# Substitutions in a nanobody against an IS1595 family transposase

The target is an IS1595 family transposase from Eubacteriales, possibly a single domain of it: MNDILPEELQKMLDFFNAATEAVENELAAEFACPLCGGKAYASKASTNGHVHAYCSKCDANFME

The starting nanobody, numbered sequentially rather than by an antibody scheme, is: QVQLVESGGGLVQAGGSLRLSCAASGFTSSINATYWYRQAPGKEREWVAAILDFRNEIRYADSVKGRFTISRDNAKNTVYLQMNSLKPEDTAVYYCNVITVVGRGELEEYWGQGTQVTVSA

Predicted complex (target, then binder):
């Protein structure tokens, strides 16, 4: 665990967890970005279940 | 498998410059953050600079701000640390540290073996 920037790692995990929850039962969903409150989008690849997400308002992004 | 290889360390006089490289290979997950750390003999390891890929953001510790620059060459999958105006206090082993997110909230952390930087007065 990297201890120097714990709040930034927590922000990354918050975004990742929100995205995976949004697509838990769907292959694509919109969700409220936990970092800025903007509209974010998540998708889950049907081939391997990997989650991709991005926020349309801030720079947050994730690709599993 | 996954490898992180640091290079670019060496002996330099105070006021000089060095560029460190951290070459990454074998990753199957996206890299979410890359850090440079350093550890001087008898001291705790300390953070120096970071690329926070998930926010497209770069951060520096106060002690190196204005002297060090972190950058990435995606074509080479390599992160650099340009160190200018080096001081004897910068003498340390420098490590790169890569963070990936796997599973639900699980982090995987990878470290290189380190490269020695020595700054003589």
């Amino acid at each position: 665990m990297n201890d120097i920037l714990p709040e930034e790692l927590q922000k990354m995990l918050d975004f990742f967890n929100a995205a995976t929850e949004a697509v838990e039962n769907e292959l694509a969903a919109e969700f409220a970005c936990p970092l800025c409150g903007g509209k974010a989008y998540a998708s889950k690849a049907s081939t391997n279940g990997h989650v991709h997400a991005y926020c349309s308002k801030c720079d947050a992004n994730f690709m599993e | 498998q996954v490898q992180l290889v640091e290079s670019g360390g060496g002996l330099v006089q105070a006021g000089g410059s060095l560029r460190l490289s951290c070459a990454a290979s074998g990753f199957t997950s996206s890299i979410n953050a890359t850090y440079w750390y350093r550890q001087a003999p008898g001291k705790e390891r300390e953070w120096v600079a970071a690329i926070l890929d998930f926010r497209n953001e770069i951060r520096y510790a106060d002690s190196v701000k204005g002297r060090f620059t972190i950058s990435r060459d995606n074509a080479k999958n390599t992160v650099y640390l340009q160190m200018n105006s080096l001081k004897p206090e910068d003498t340390a082993v420098y490590y790169c540290n890569v963070i990936t997110v796997v599973g639900r909230g699980e982090l995987e952390e990878y470290w290189g073996q380190g490269t020695q930087v020595t700054v003589s007065a």

All structures and binding outcomes described here are computational estimates, and none has been measured.

## The three binding loops

The first design makes V101I and L107T in CDR3. The starting nanobody, which serves as the initial template, has no reliable placement on the target, so neither old residue has assignable contacts. The pair is predicted to be tolerated, with no appreciable change. The placement stays uncertain and the template is kept.

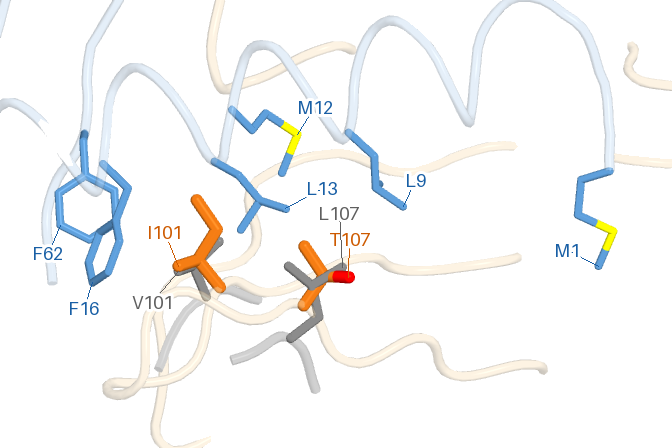
V101I and L107T near target Leu9, Leu13 and Phe16, with old side chains in gray, new ones in orange and target residues in blue. Each close-up shows one of several predicted models, with close polar atoms joined by dashes; some don't hold up in repeat predictions, and the text doesn't count them.

N32A, R59I and E109T remove one polar side chain from each loop, again at positions without defined partners. This design comes out behind in the prediction. It also lacks a dependable pose, so contacts cannot explain the difference.

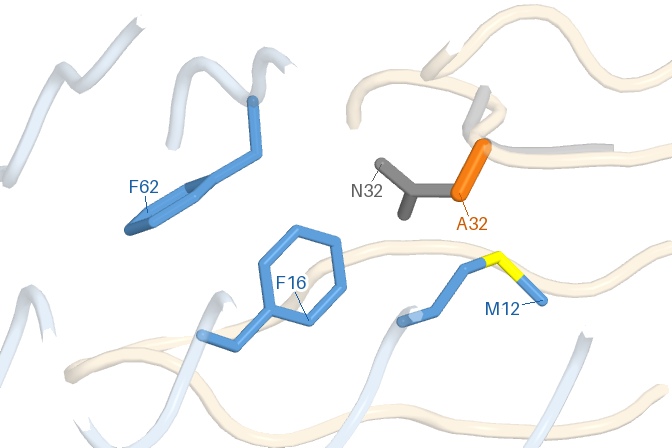
N32A beside target Met12, Phe16 and Phe62.

## CDR2 and the target's helix and strand

L52F, F54L and R55I alter three CDR2 residues of the same unplaced template. Together they are predicted to be highly advantageous, and the design becomes the template. A confident pose appears, with binder Phe52 against target Leu5, Glu8, Leu9 and Met12, and binder Ile55 against target Glu8, Lys11 and Met12. Binder Leu54 reaches Met12 and Phe15 of the target helix and Phe62 of its strand, while forming a backbone hydrogen bond with target Asn61. The loop probably now matches this largely nonpolar surface, although no single substitution can be credited.

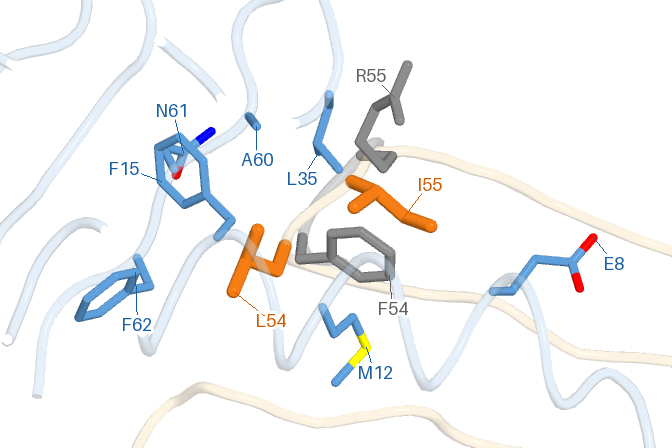
F54L and R55I among target Glu8, Met12, Phe15 and Phe62.

S30T and N56H replace residues that hydrogen bond to the target backbone, Ser30 of CDR1 at Met63 and Asn56 of CDR2 at Asp59. The design comes out ahead in the prediction, and both substitutions are carried forward. Each position keeps its bond. Thr30 adds a backbone pairing with target Met63, while His56 rests on target Asp59 and hydrogen bonds to Asn61. Fuller engagement of the strand may account for the gain, though packing elsewhere also shifts.

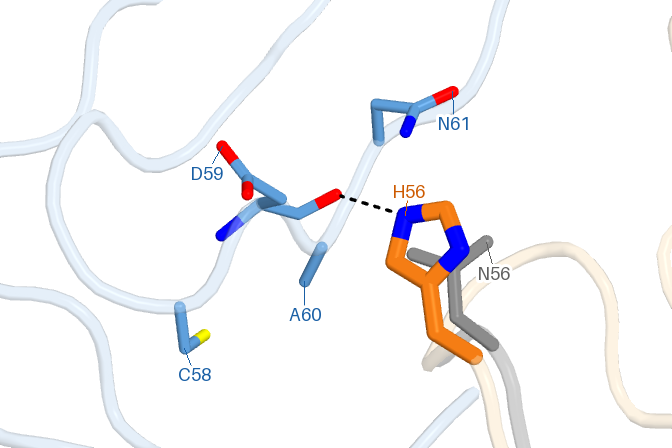
N56H alongside target Asp59, Ala60 and Asn61.

F52L and R59K are conservative substitutions in CDR2. Phe52 covers target Leu5, Glu8, Leu9 and Met12, and Arg59 lies against target Leu5 and forms a salt bridge with Glu8. The pair is expected to hurt. Lys59 preserves the salt bridge, but Leu52 no longer reaches target Leu5 or Leu9, and binder Tyr35 also loses Leu9. Leucine may be too small to replace the ring.

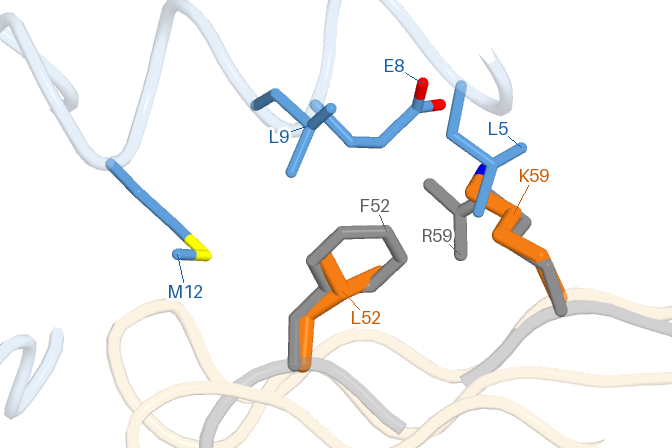
F52L and R59K facing target Leu5, Glu8, Leu9 and Met12.

## CDR1, CDR3 and their neighbours

The next design combines Y35T, H56T and I99D. Binder Tyr35 contacts target Asn2, Ile4 and Leu9 and hydrogen bonds to the Ile4 backbone; His56 holds target Asp59 and Asn61; and Ile99 grazes target Asn2, Leu9 and Met12. The combination is predicted to be severely damaging, and no reliable pose remains. Removing the tyrosine ring and placing a charge near nonpolar residues are both plausible causes.

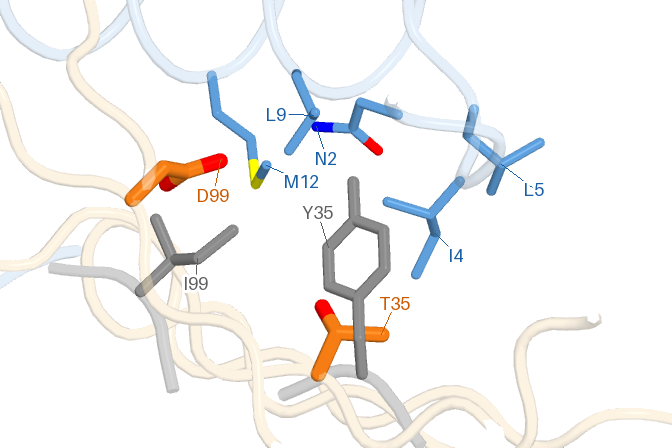
Y35T and I99D near target Asn2, Ile4, Leu9 and Met12.

T30I, A50V and E109F each introduce a larger nonpolar side chain. In the template, Thr30 and Glu109 hydrogen bond to the backbones of target Met63 and Asn2, respectively, and Ala50 just reaches target Leu5. The design falls far behind in the prediction and cannot be placed with confidence. Lost hydrogen bonds or crowding at position 50 could be responsible.

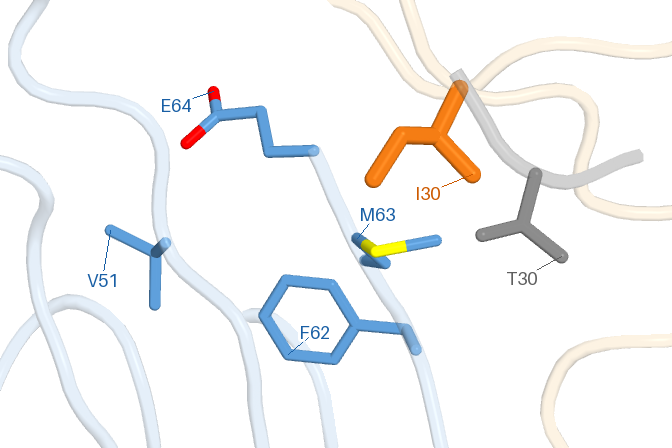
T30I beside target Phe62, Met63 and Glu64.

A33M and V101I enlarge two residues facing the helix, where Ala33 touches target Met12 and Val101 touches target Leu13 and Phe16. They are expected to hurt considerably. Met33 adds target Leu9 and Ile101 adds Met12, yet CDR1 loses its contact with target Glu64 and its backbone pairing with Met63. The long methionine may push the loop off the strand, so that local gains cost interactions elsewhere.

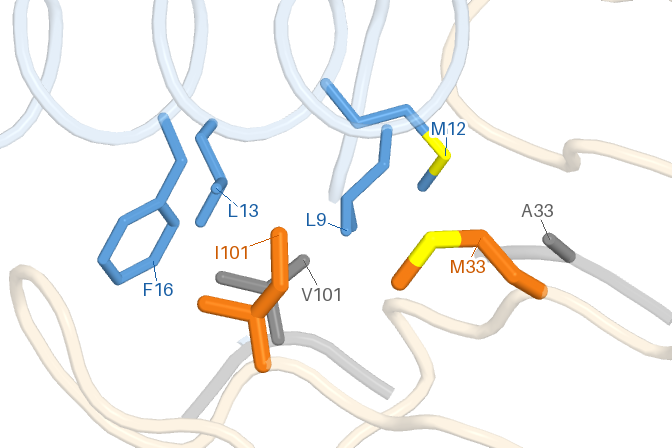
A33M and V101I against target Leu9, Met12, Leu13 and Phe16.

V101I is then paired with G105D, which replaces a CDR3 glycine that only brushes target Leu13 and Asn17. This pair is predicted to be advantageous and enters the template. Ile101 again spans target Met12, Leu13 and Phe16, while Asp105 hydrogen bonds to target Asn17 through both backbone and side chain. The two contributions cannot be separated, but the result suggests that A33M was the main liability in the preceding design.

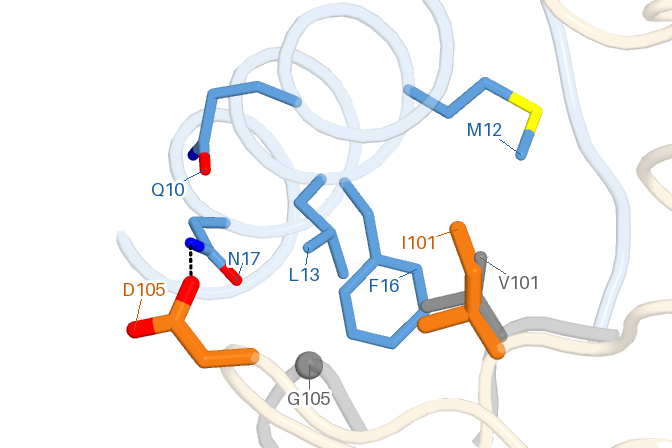
V101I and G105D along target Met12, Leu13, Phe16 and Asn17.

## The helix face around target Met12

F52M, D105T and E109Y change the ring lying over target Leu5, Glu8, Leu9 and Met12, the aspartate bonded to target Asn17, and a glutamate now only skimming target Asn2. The prediction puts this design far behind the template, without a trustworthy pose. A flexible methionine may be a poor replacement for the flat ring, though the CDR3 substitutions could matter as much.

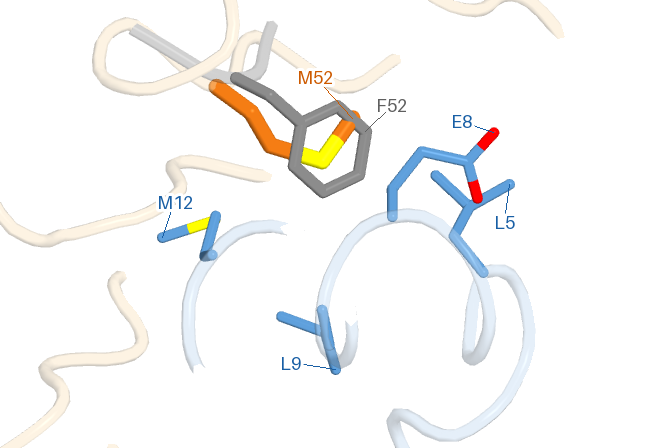
F52M over target Leu5, Glu8, Leu9 and Met12.

S29Y, A33W and G103W put aromatic rings in place of small residues. Ser29 touches target Glu64, Ala33 touches target Met12, and Gly103 has marginal contact with target Phe16. The set is predicted to be highly damaging, and the complex is no longer well defined. Crowding is a likely explanation, consistent with the earlier methionine at position 33.

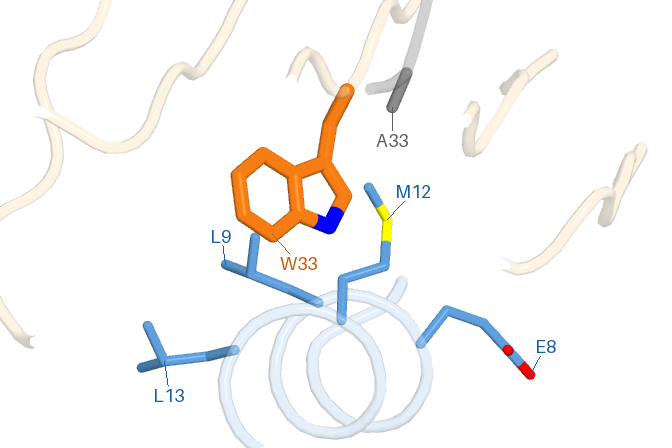
A33W near target Glu8, Leu9, Met12 and Leu13.

N32V and F52R affect two residues that both contact target Met12, with Phe52 also covering target Leu5, Glu8 and Leu9. These substitutions are expected to hurt greatly, and no dependable pose emerges. Although target Glu8 offers an opposite charge, burying arginine among leucines and methionine is probably costly.

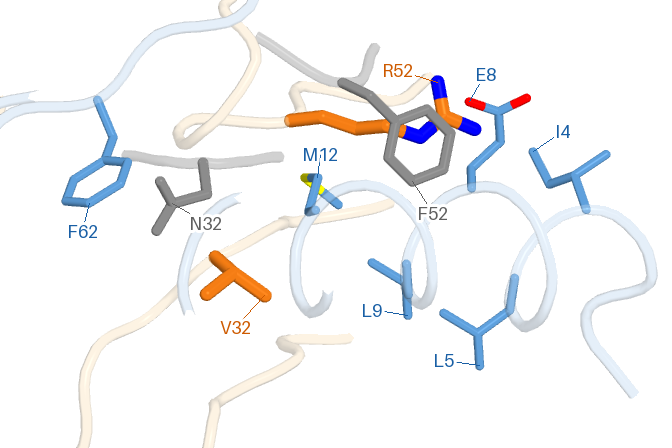
F52R and N32V near target Leu5, Glu8, Leu9, Met12 and Phe62.

## The helix–strand junction and its flanks

N32V recurs with L54Q and G103Y. Asn32 touches target Met12, Leu54 sits among target Met12, Phe15, Asn61 and Phe62, and Gly103 grazes target Phe16. The design comes out far behind in the prediction. Val32 and Tyr103 have the same partners as their predecessors, but Gln54 loses target Phe15 and Phe62, and CDR1 loses its backbone pairing with target Met63. A polar amide seems ill suited to this aromatic junction.

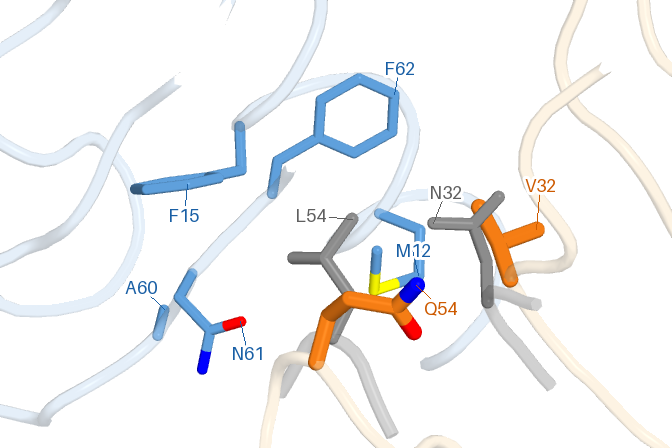
L54Q and N32V among target Met12, Phe15, Asn61 and Phe62.

L54F restores the starting residue at the junction, and H56G removes the side chain that engages target Asp59 and Asn61. Together they are predicted to be strongly damaging. Phe54 keeps the backbone bond to target Asn61 but lies against Lys11 and Met12, without reaching Phe15 or Phe62. Gly56 makes no persistent contact. Both substitutions plausibly loosen the modelled hold on the strand.

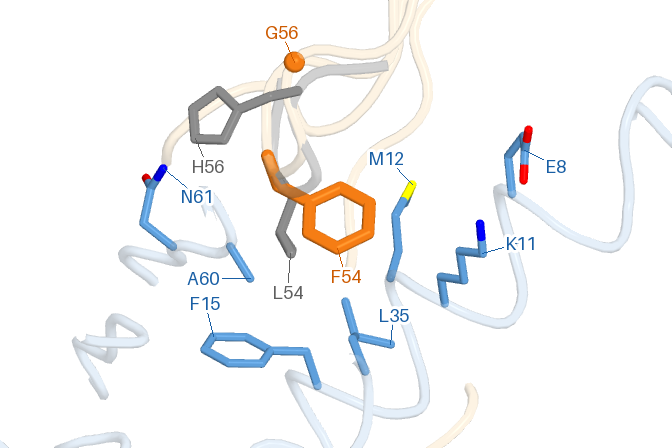
L54F and H56G near target Lys11, Met12, Phe15 and Asn61.

R59A shortens the arginine that pairs with target Glu8, while I101W enlarges the residue on target Met12, Leu13 and Phe16. The design trails the template by a wide margin in the prediction, and its placement becomes uncertain. The missing salt bridge, an oversized ring against the helix, or both may be the cause.

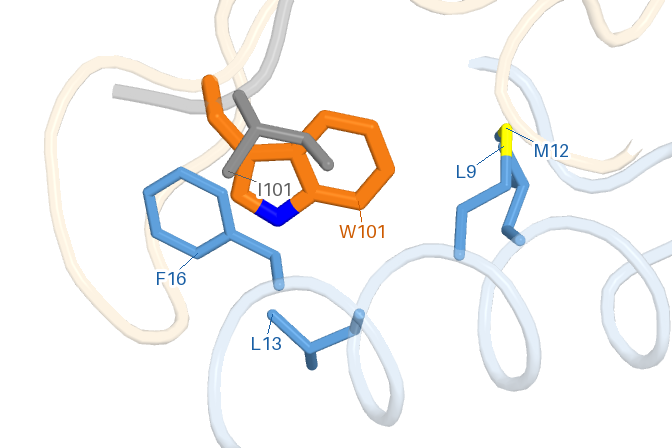
I101W facing target Leu9, Met12, Leu13 and Phe16.

L54A trims the leucine that bridges helix and strand, and G103M adds a side chain at the edge of target Phe16. The pair is expected to hurt substantially. Ala54 retains target Met12 and the backbone bond to Asn61 but loses Phe15 and Phe62, while Met103 still only brushes target Phe16. Alanine probably leaves the junction underfilled, and backbone bonds to target Met63 and Asn17 are lost as well.

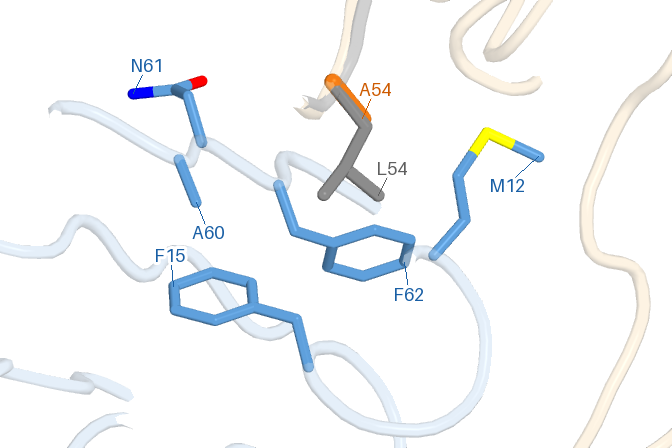
L54A beside target Met12, Phe15, Asn61 and Phe62.

I101L, D105L and L107Y all lie in CDR3. Ile101 touches target Met12, Leu13 and Phe16, Asp105 bonds to target Asn17, and Leu107 touches target Met1, Leu9 and Leu13. This design comes out behind in the prediction. Tyr107 gains a hydrogen bond to the backbone of target Asn2, but neither it nor Leu101 contacts target Leu13, and Leu105 keeps only the backbone bond to Asn17. The losses along the helix appear to outweigh the new bond.

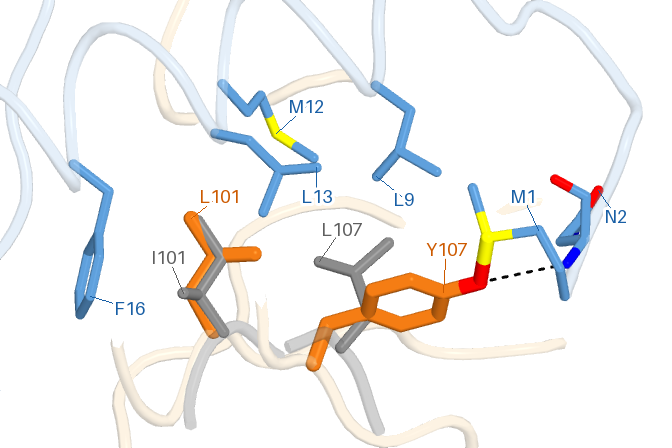
L107Y and I101L near target Met1, Asn2, Leu13 and Phe16.

L54W and I99L change the junction leucine and a residue in light contact with target Asn2, Leu9 and Met12. They are predicted to be very damaging, leaving no reliable pose. Tryptophan is probably too large for the space leucine occupies, although an effect of I99L cannot be excluded.

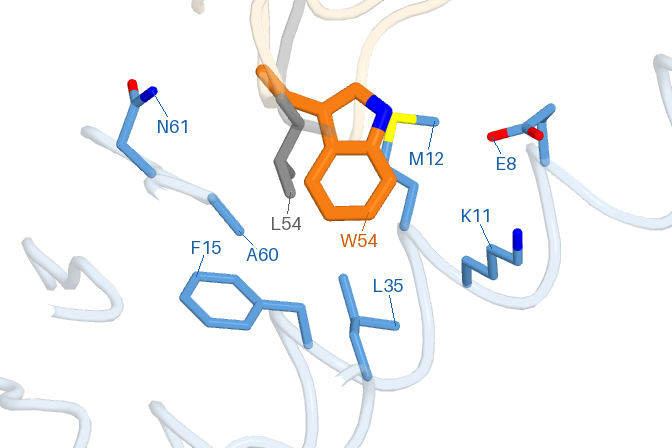
L54W among target Lys11, Met12, Phe15 and Asn61.

T28Y, L54Y and D105V replace a CDR1 threonine with no stable partner, the junction leucine and the aspartate at target Asn17. The design finishes far behind in the prediction. Tyr28 picks up target His50 and Glu64, and Tyr54 hydrogen bonds to the backbone of target Glu8 and Met12. However, Tyr54 misses target Phe15 and Phe62, and Val105 has no lasting contact. The new interactions apparently do not compensate for those given up.

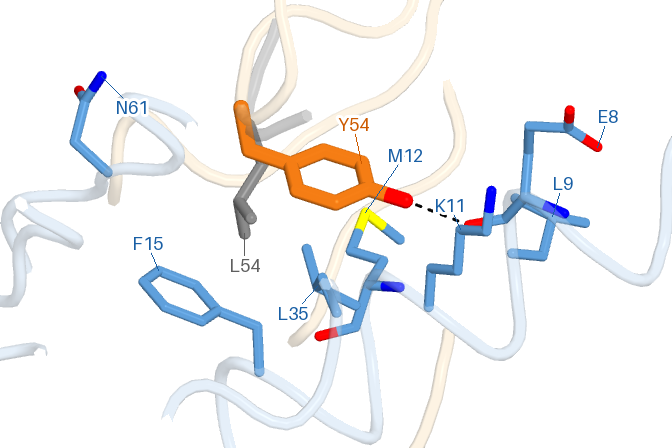
L54Y near target Glu8, Lys11, Met12 and Phe15.

## The interface as a whole

The best design in the predictions, far ahead of the start, carries S30T, L52F, F54L, R55I, N56H, V101I and G105D: QVQLVESGGGLVQAGGSLRLSCAASGFTSTINATYWYRQAPGKEREWVAAIFDLIHEIRYADSVKGRFTISRDNAKNTVYLQMNSLKPEDTAVYYCNVITIVGRDELEEYWGQGTQVTVSA

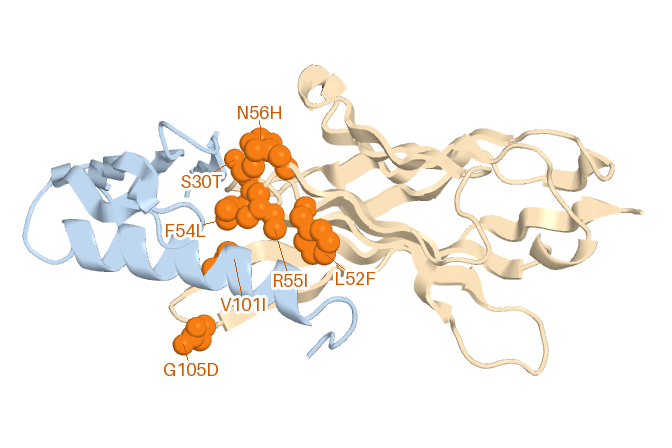
The final complex, with the target in pale blue, the binder in pale orange and side chains that differ from the start as orange spheres.

The predictions favor closely fitted nonpolar side chains around target Met12, though every preference is inferred from substitutions made in groups. In CDR2 this means phenylalanine at 52, leucine at 54 and isoleucine at 55. Of the residues tried at 54, only leucine is modelled to reach both target Phe15 and Phe62. Binder Ile101 and Leu107 extend the packing over target Leu13, and binder Tyr35 covers the target's N-terminal segment.

Around this core, the predictions favor polar partners: binder Thr30 and His56 along the target strand, Arg59 opposite target Glu8, and Asp105 at target Asn17. They disfavor bulk at binder position 33, charge within the nonpolar patch at 52 or 99, and smaller, polar or aromatic replacements for Leu54. Enlarging binder Gly103 shows no predicted benefit, and added contacts appear to help little when they come at the expense of the junction packing or the backbone pairing with the strand.